Side-chain substitutions in a nanobody designed against ribosomal protein bL21

The target is bL21, a protein of the large subunit of the bacterial ribosome. The site addressed here consists mainly of β-strands with a few adjoining loop residues, and it mixes nonpolar side chains with acidic and basic ones.

Target sequence: MFAVIRTGGKQYRVAKDDVIVVEKLAGKEGSAVTFKDVVMSGDGSAVKVGKDLAGLTVTGKLVKTEKGDKVVVFKKRRRNTYRRRRGHRQEESHVQITAIGGQK

The binder is a nanobody (VHH) of 119 residues, with this starting sequence: QVQLVESGGGVVQPGRSLRLSCAASGFTSDDYLMGWYRQAPGKQRELVAYIYSSHREPRYADSVKGRFTISRDNSKNTMYLQMNSLKPEDTAVYYCARRDSDGFSDTYWGQGTQVTVSS

Computed backbone of the complex, before any changes:
């Protein structure tokens, strides 16, 4: 079973047990994280979109939040303007996916 | 075609050590997560440890902190799990896993290697 979630302006294809790195999320290490912005979900026999996703969420455990090495932009890595401004580093959260949707 | 191959599993007595290896081939990205998971019979697969391709510190499940050490050798595309002070509850199939950091890649899994800790 997988889902595609949207967080921090990006989309992530996730399955249970995956570890993903996303833009900083609120919470302490070890706390539960819920992703409510779900684009789609599927398993080997069914795909859910639109209204079939009503109430479907993806749950994870916040493993770690730390500052990233470089500013990451969607278009591509560019010449790093961060080198001129010290507060430009992006914080990132490591999340272990623990569940996709409610139990069936 | 990408591949992950685990080795180093076996049967050992409690208190002993094992070192698992995971050789990766066919991957082209240098920005990735790699980790070890384990699954005991009748249990869900759990994350044991993971490490980034960058210089970030590795992370460990609470149940293995202080006993297990994950490391990697970039020149050999190989990740290791040093397992010290093994306990019967560490008995499981251990899986290597790798995911590129781009957000759209699937997690690739190795075949698994059995670790049995019993007296």
């Amino acid at each position: 079973m997988f889902a595609v979630i949207r967080t921090g302006g990006k989309q992530y294809r996730v399955a249970k047990d995956d570890v993903i790195v996303v833009e900083k999320l609120a919470g302490k290490e070890g706390s539960a994280v819920t992703f409510k912005d779900v684009v789609m979900s599927g398993d080997g026999s069914a795909v859910k979109v639109g209204k079939d996703l009503a109430g479907l969420t993806v749950t994870g455990k916040l493993v770690k939040t730390e500052k990233g090495d470089k500013v990451v932009v969607f278009k591509k890595r560019r010449r790093n303007t961060y080198r001129r401004r010290r507060g430009h580093r992006q914080e990132e959260s490591h999340v272990q996916i623990t569940a996709i949707g409610g139990q069936k | 075609q990408v591949q992950l191959v685990e080795s180093g599993g076996g049967v050992v007595q409690p208190g002993r050590s094992l070192r698992l290896s995971c050789a990766a081939s066919g991957f082209t990205s240098d920005d990735y997560l790699m980790g070890w998971y384990r699954q005991a019979p009748g249990k869900q697969r759990e994350l044991v440890a993971y490490i980034y391709s960058s210089h970030r510190e590795p992370r460990y499940a609470d149940s293995v902190k202080g006993r297990f050490t994950i490391s990697r050798d970039n020149s050999k595309n190989t990740m290791y799990l040093q397992m010290n002070s093994l306990k019967p509850e560490d008995t499981a199939v251990y899986y290597c896993a790798r995911r590129d950091s781009d957000g759209f890649s699937d997690t690739y899994w190795g075949q698994g290697t059995q670790v049995t800790v019993s007296s």

Residues are numbered sequentially along each chain, not by an antibody scheme. All structures and binding effects are computed rather than measured, and may be mistaken.

In the starting model, the binder's second complementarity-determining region (CDR2) lies over target Val19, Val21, Val63 and His94. CDR3 meets target Gln11, Arg13 and Asp18, and the framework reaches target Asp17. Each round modifies the reference, meaning the best design so far, and is compared with it.

Round 1. Tyr52Phe + Arg99Tyr is predicted to bind far more weakly than the starting design. In the reference, Tyr52 of CDR2 rests against target Val21 and His94, while Arg99 of CDR3 forms a salt bridge with target Asp18 and a hydrogen bond to the backbone of target Arg13. The variant cannot be placed reliably on the target. Loss of the arginine's charge is a plausible cause, but this round does not separate the two substitutions.

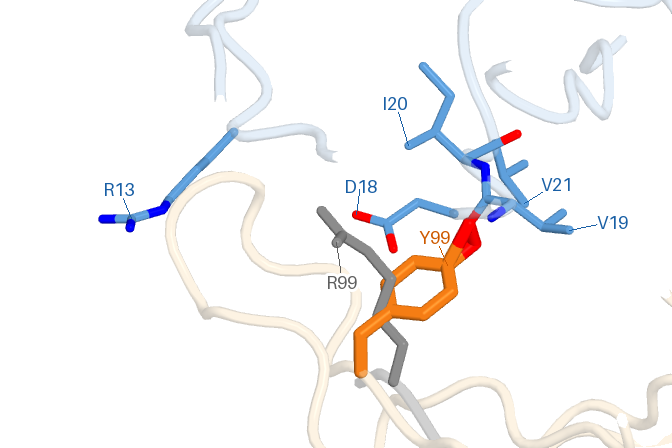
Arg99Tyr beside target Arg13, Asp18 and Ile20, with the old side chain in gray, the new one in orange and target residues in blue. The close-ups each come from a single predicted structure, whose polar contacts are dashed; the description keeps to bonds found in a majority of the models.

Round 2. Arg99Trp comes out far behind in the prediction. Changing this position alone is enough to leave the complex without a dependable model. Tryptophan is large but rigid and neutral, so it probably cannot replace the arginine's pairing with target Asp18.

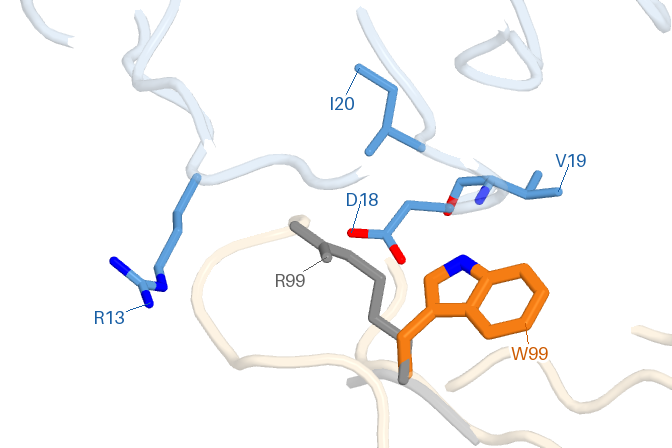
Arg99Trp, laid onto the reference pose, near target Arg13 and Asp18.

Round 3. With Tyr50Asp, predicted binding is much weaker. Tyr50, in CDR2, lies against target Val19, Val63 and His94 and forms a hydrogen bond with that histidine. No trustworthy arrangement emerges for the variant. Aspartate is presumably too short to cover this patch, and its charge would be costly to bury beside valines.

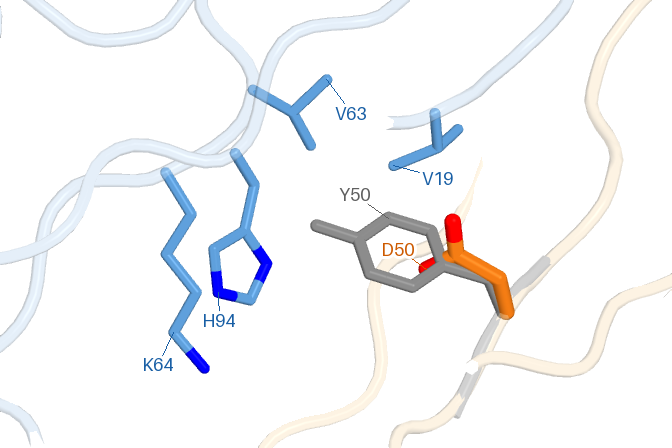
Tyr50Asp, superimposed on the reference pose, with target Val19, Val63 and His94.

Round 4. Tyr50Lys + Glu57Gly is greatly inferior by the score. The first substitution puts a positive charge where the ring met the target's valines. The second removes a CDR2 side chain that has no persistent partner on the target, although glycine could loosen the loop. The variant's placement is uncertain, and the loss cannot be assigned to either change from this round alone.

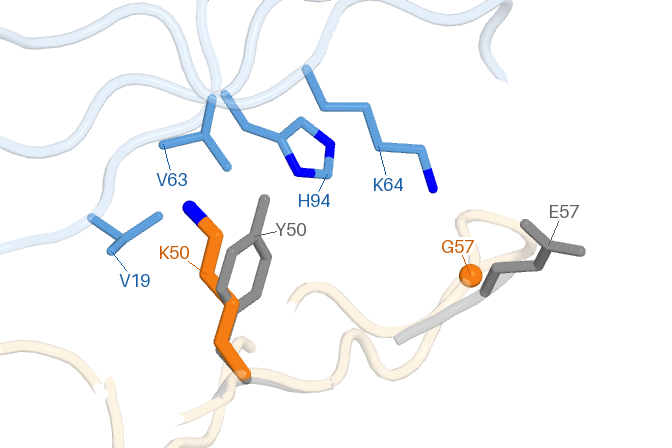
Tyr50Lys + Glu57Gly, laid onto the reference pose, with target Val19, Val63, Lys64 and His94.

Round 5. Arg99His is predicted to bind much more weakly, so the starting design remains the reference. Again there is no reliable model of the complex. Histidine is shorter than arginine and mostly uncharged at neutral pH, which probably makes it a poor link between target Asp18 and the backbone of target Arg13.

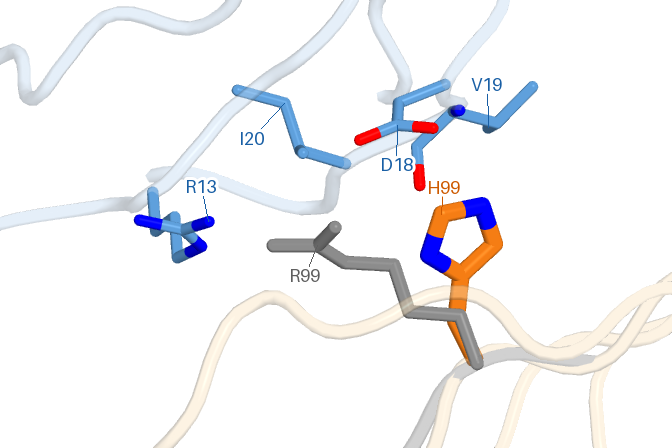
Arg99His, superimposed on the reference pose, near target Arg13 and Asp18.

Round 6. Gly103Phe leaves predicted binding about the same and is not retained. This CDR3 position keeps its main-chain hydrogen bond to the backbone of target Arg13, and the new ring lies against target Lys10 and Tyr12. Elsewhere, binder Tyr52 gains a hydrogen bond to target His94 and binder Phe104 reaches target Val4, while binder Leu47 and Tyr50 lose contact with target Gln96 and Val19, respectively. There appears to be room for a large side chain, but no net benefit.

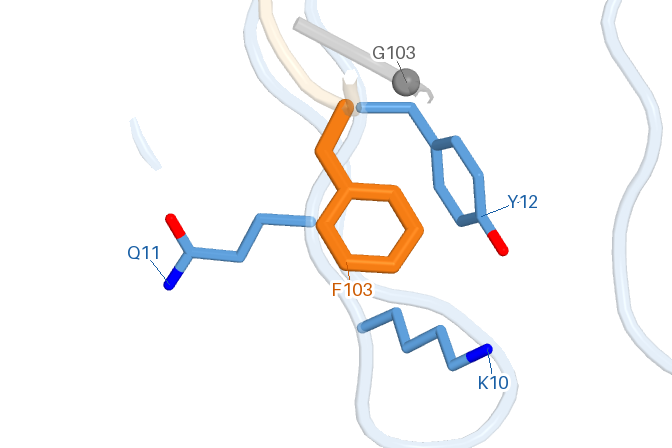
Gly103Phe beside target Lys10, Gln11 and Tyr12.

Round 7. Gly103Pro is predicted to bind more tightly and becomes the reference. Proline sits against target Tyr12 and preserves the backbone hydrogen bond with target Arg13. The gains and losses seen elsewhere in round 6 recur, and binder Phe104 also meets target Arg13. Since phenylalanine produces such similar contacts without an advantage, proline may help mainly by restricting a flexible loop to a shape that suits the target strand.

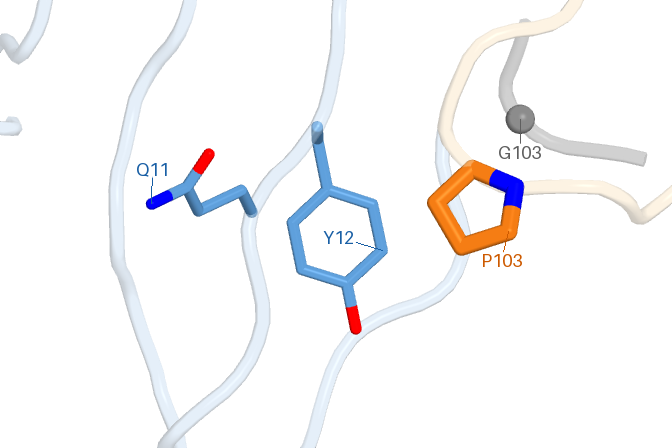
Gly103Pro beside target Gln11 and Tyr12.

Round 8. Tyr50Met comes out roughly level in the prediction, and tyrosine is kept. Methionine gives up the hydrogen bond to target His94 and the contact with target Val63, but still lies against the histidine and picks up target Val19. This suggests that nonpolar coverage matters more here than the hydroxyl group or the ring itself.

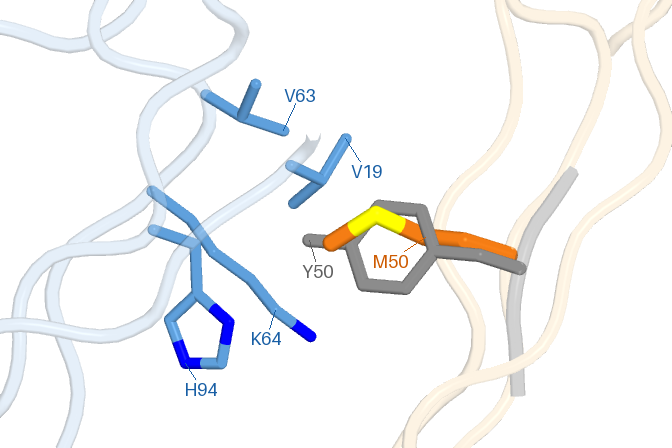
Tyr50Met with target Val19, Val63 and His94.

Round 9. His55Arg + Phe104Leu is superior by the score, and both substitutions are carried forward. In CDR2, His55 only grazes target Asp69, and Arg55 has no lasting contact, although neighbouring Ser54 gains a hydrogen bond to that aspartate. In CDR3, Phe104 touches target Val4, Gln11 and Arg13, whereas Leu104 settles against target Gln11 and Tyr12. The gain could come from the fit of the leucine, from an adjustment of CDR2, or from both.

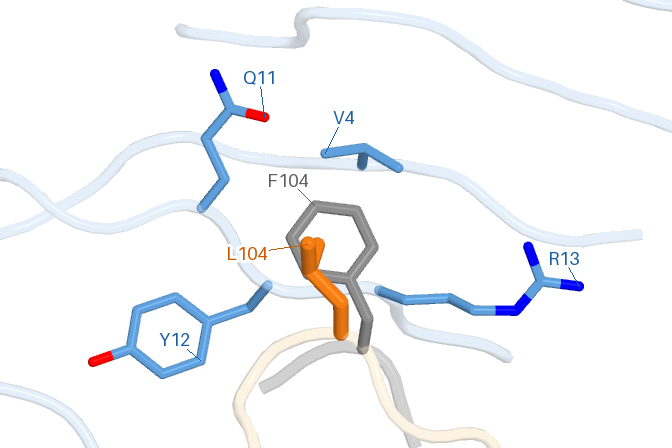
Phe104Leu with target Val4, Gln11, Tyr12 and Arg13.

Round 10. Leu104Ile makes predicted binding weaker, so leucine stays. Isoleucine keeps the contact with target Gln11 but loses target Tyr12. Further away, binder Leu47 parts from target Val19, and binder Tyr52 loses both its contact with target Val21 and its hydrogen bond to target His94. The two side chains are isomers, so shape is the likely cause: branching next to the backbone may shift how the binder sits.

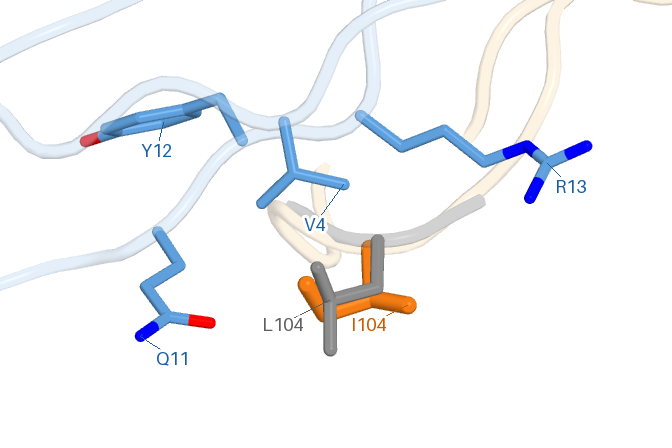
Leu104Ile with target Val4, Gln11, Tyr12 and Arg13.

Round 11. Tyr52Ile comes out ahead in the prediction and becomes the reference. The tyrosine lies against target Val21 and His94 and forms a hydrogen bond to the latter, whereas isoleucine only brushes these residues. The contacts therefore do not explain the gain. A smaller side chain might let CDR2 sit more comfortably, but this is conjecture.

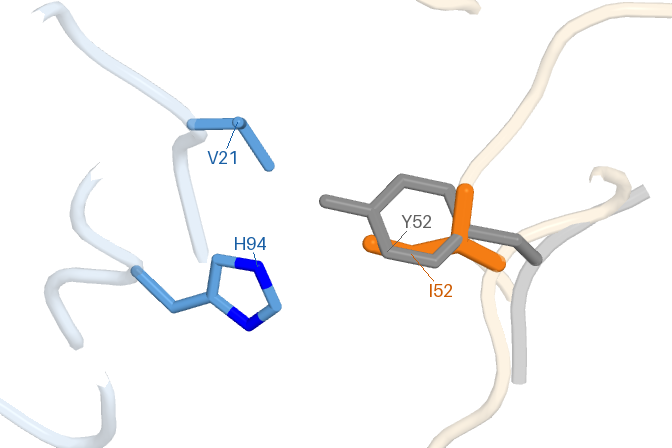
Tyr52Ile beside target Val21 and His94.

Round 12. Arg56Trp is about equal by the score and is not adopted. Arg56, in CDR2, forms salt bridges with target Glu66, Asp69 and Glu92 and lies along target Gly68 and Asp69, while tryptophan finds no stable partner. Binder Ile52 and Arg55 now rest against target His94 and Gly68, respectively, and binder Glu57 approaches the like charge of target Glu66. The new packing may offset the loss, or the salt bridges may be worth less than they appear.

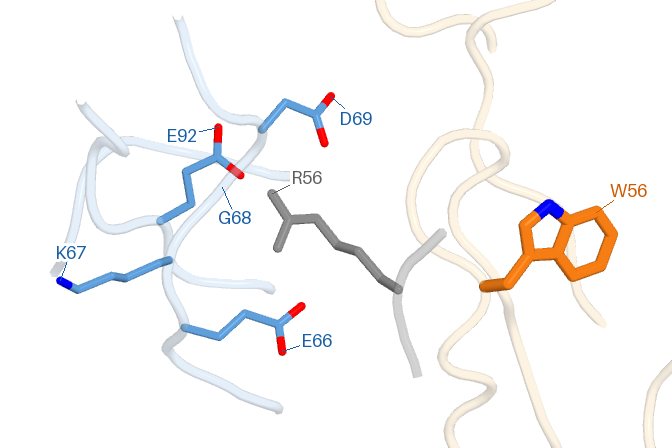
Arg56Trp near target Glu66, Gly68, Asp69 and Glu92.

Round 13. For Arg99Asp, predicted binding is far weaker. In the current reference, Arg99 retains its bonds to target Arg13 and Asp18 and also lies against target Ile20. The variant yields no credible placement. Aspartate would put a negative charge near target Asp18, probably turning attraction into repulsion, and it lacks the arginine's reach.

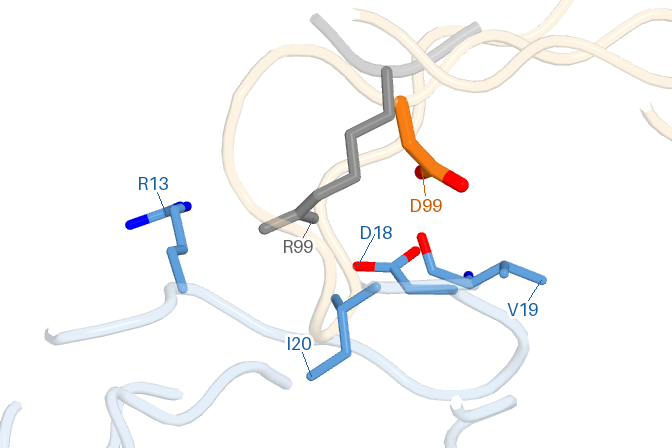
Arg99Asp, laid onto the reference pose, near target Arg13, Asp18 and Ile20.

Round 14. Tyr50Lys, this time alone, falls far behind in the prediction. The tyrosine's contacts with target Val63 and His94 give way to a complex that cannot be modelled with confidence, so the lysine would be enough to account for round 4. Because methionine, of similar size, is tolerated, the likely problem is a charge on a largely nonpolar patch.

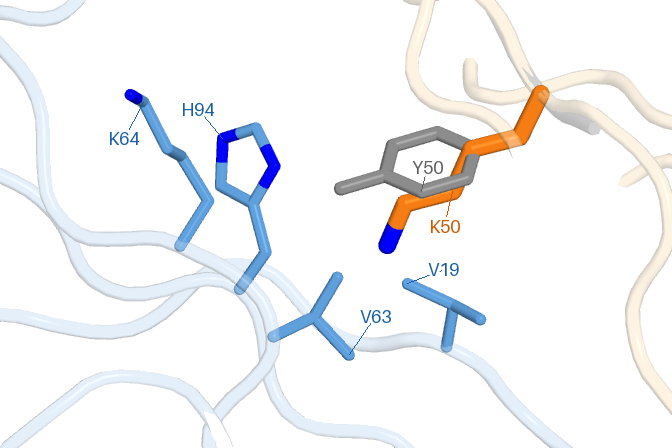
Tyr50Lys, superimposed on the reference pose, with target Val19, Val63, Lys64 and His94.

Round 15. Arg59Met is predicted to bind about as tightly as the reference, which is kept. Arg59, in CDR2, pairs with target Glu29 but also lies against the positively charged target Lys64. Methionine instead touches target Val63, and binder Tyr50 regains target Val19. Relief of repulsion and added nonpolar contact plausibly balance the lost salt bridge.

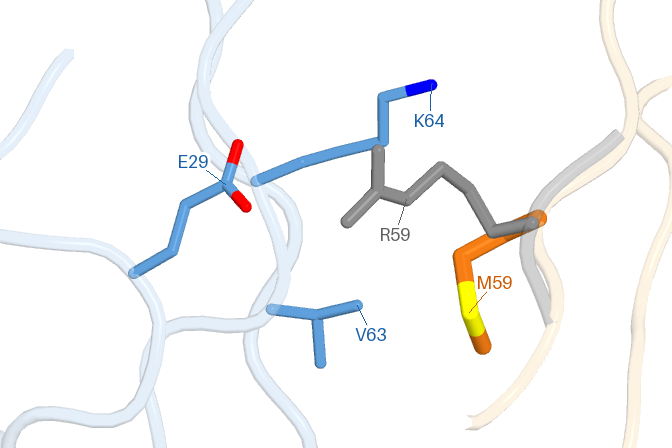
Arg59Met with target Glu29, Val63 and Lys64.

Round 16. Arg56Lys leaves predicted binding essentially unchanged, and arginine is retained. Lysine keeps the positive charge but holds none of the salt bridges to target Glu66, Asp69 and Glu92, and no compensating contacts appear. Together with round 12, this suggests that these bridges contribute little overall, perhaps because water solvates the charges almost as well.

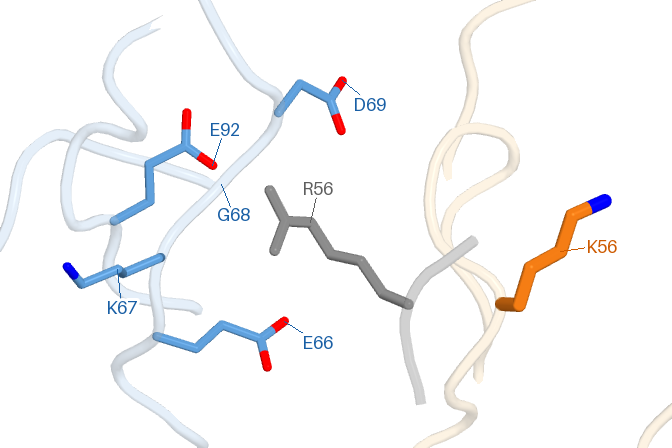
Arg56Lys near target Glu66, Gly68, Asp69 and Glu92.

The best design overall is the reference established in round 11, which carries Tyr52Ile + His55Arg + Gly103Pro + Phe104Leu. It is predicted to bind far more tightly than the starting design, and its interface is modelled with confidence.

Final sequence: QVQLVESGGGVVQPGRSLRLSCAASGFTSDDYLMGWYRQAPGKQRELVAYIISSRREPRYADSVKGRFTISRDNSKNTMYLQMNSLKPEDTAVYYCARRDSDPLSDTYWGQGTQVTVSS

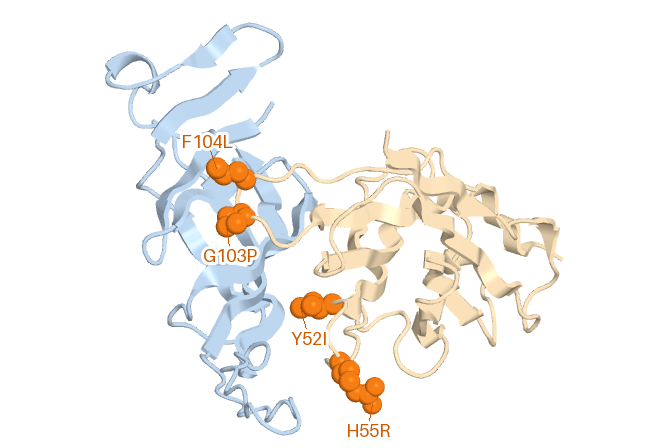
The whole final complex, with the target in pale blue, the binder in pale orange and the side chains that differ from the start as orange spheres.

Against this face of bL21, the predictions favor a binder anchored at positions 99 and 50. Position 99 calls for arginine, which reaches target Asp18, Ile20 and the Arg13 backbone together. Position 50 calls for a sizeable, uncharged, largely nonpolar side chain, tyrosine or methionine, over target His94 and the nearby valines. Around these anchors, binder Leu33 and Leu47 cover target Val19, binder Tyr37, Arg45 and Trp109 surround target Asp17, and binder Asp106 and Thr107 engage target Arg13 and Asp18, respectively. These supporting positions are not varied, so their importance is untested.

Near target Gln11 and Tyr12, the predictions favor proline at binder position 103 and leucine over isoleucine at 104. At binder position 52 they prefer isoleucine to tyrosine, despite its lighter contact. Binder Arg55 has no demonstrated benefit of its own, and positions 56 and 59 tolerate the loss of their salt bridges. The changes most strongly disfavored in the predictions are a charge of either sign at position 50 and an aromatic or acidic residue in place of Arg99.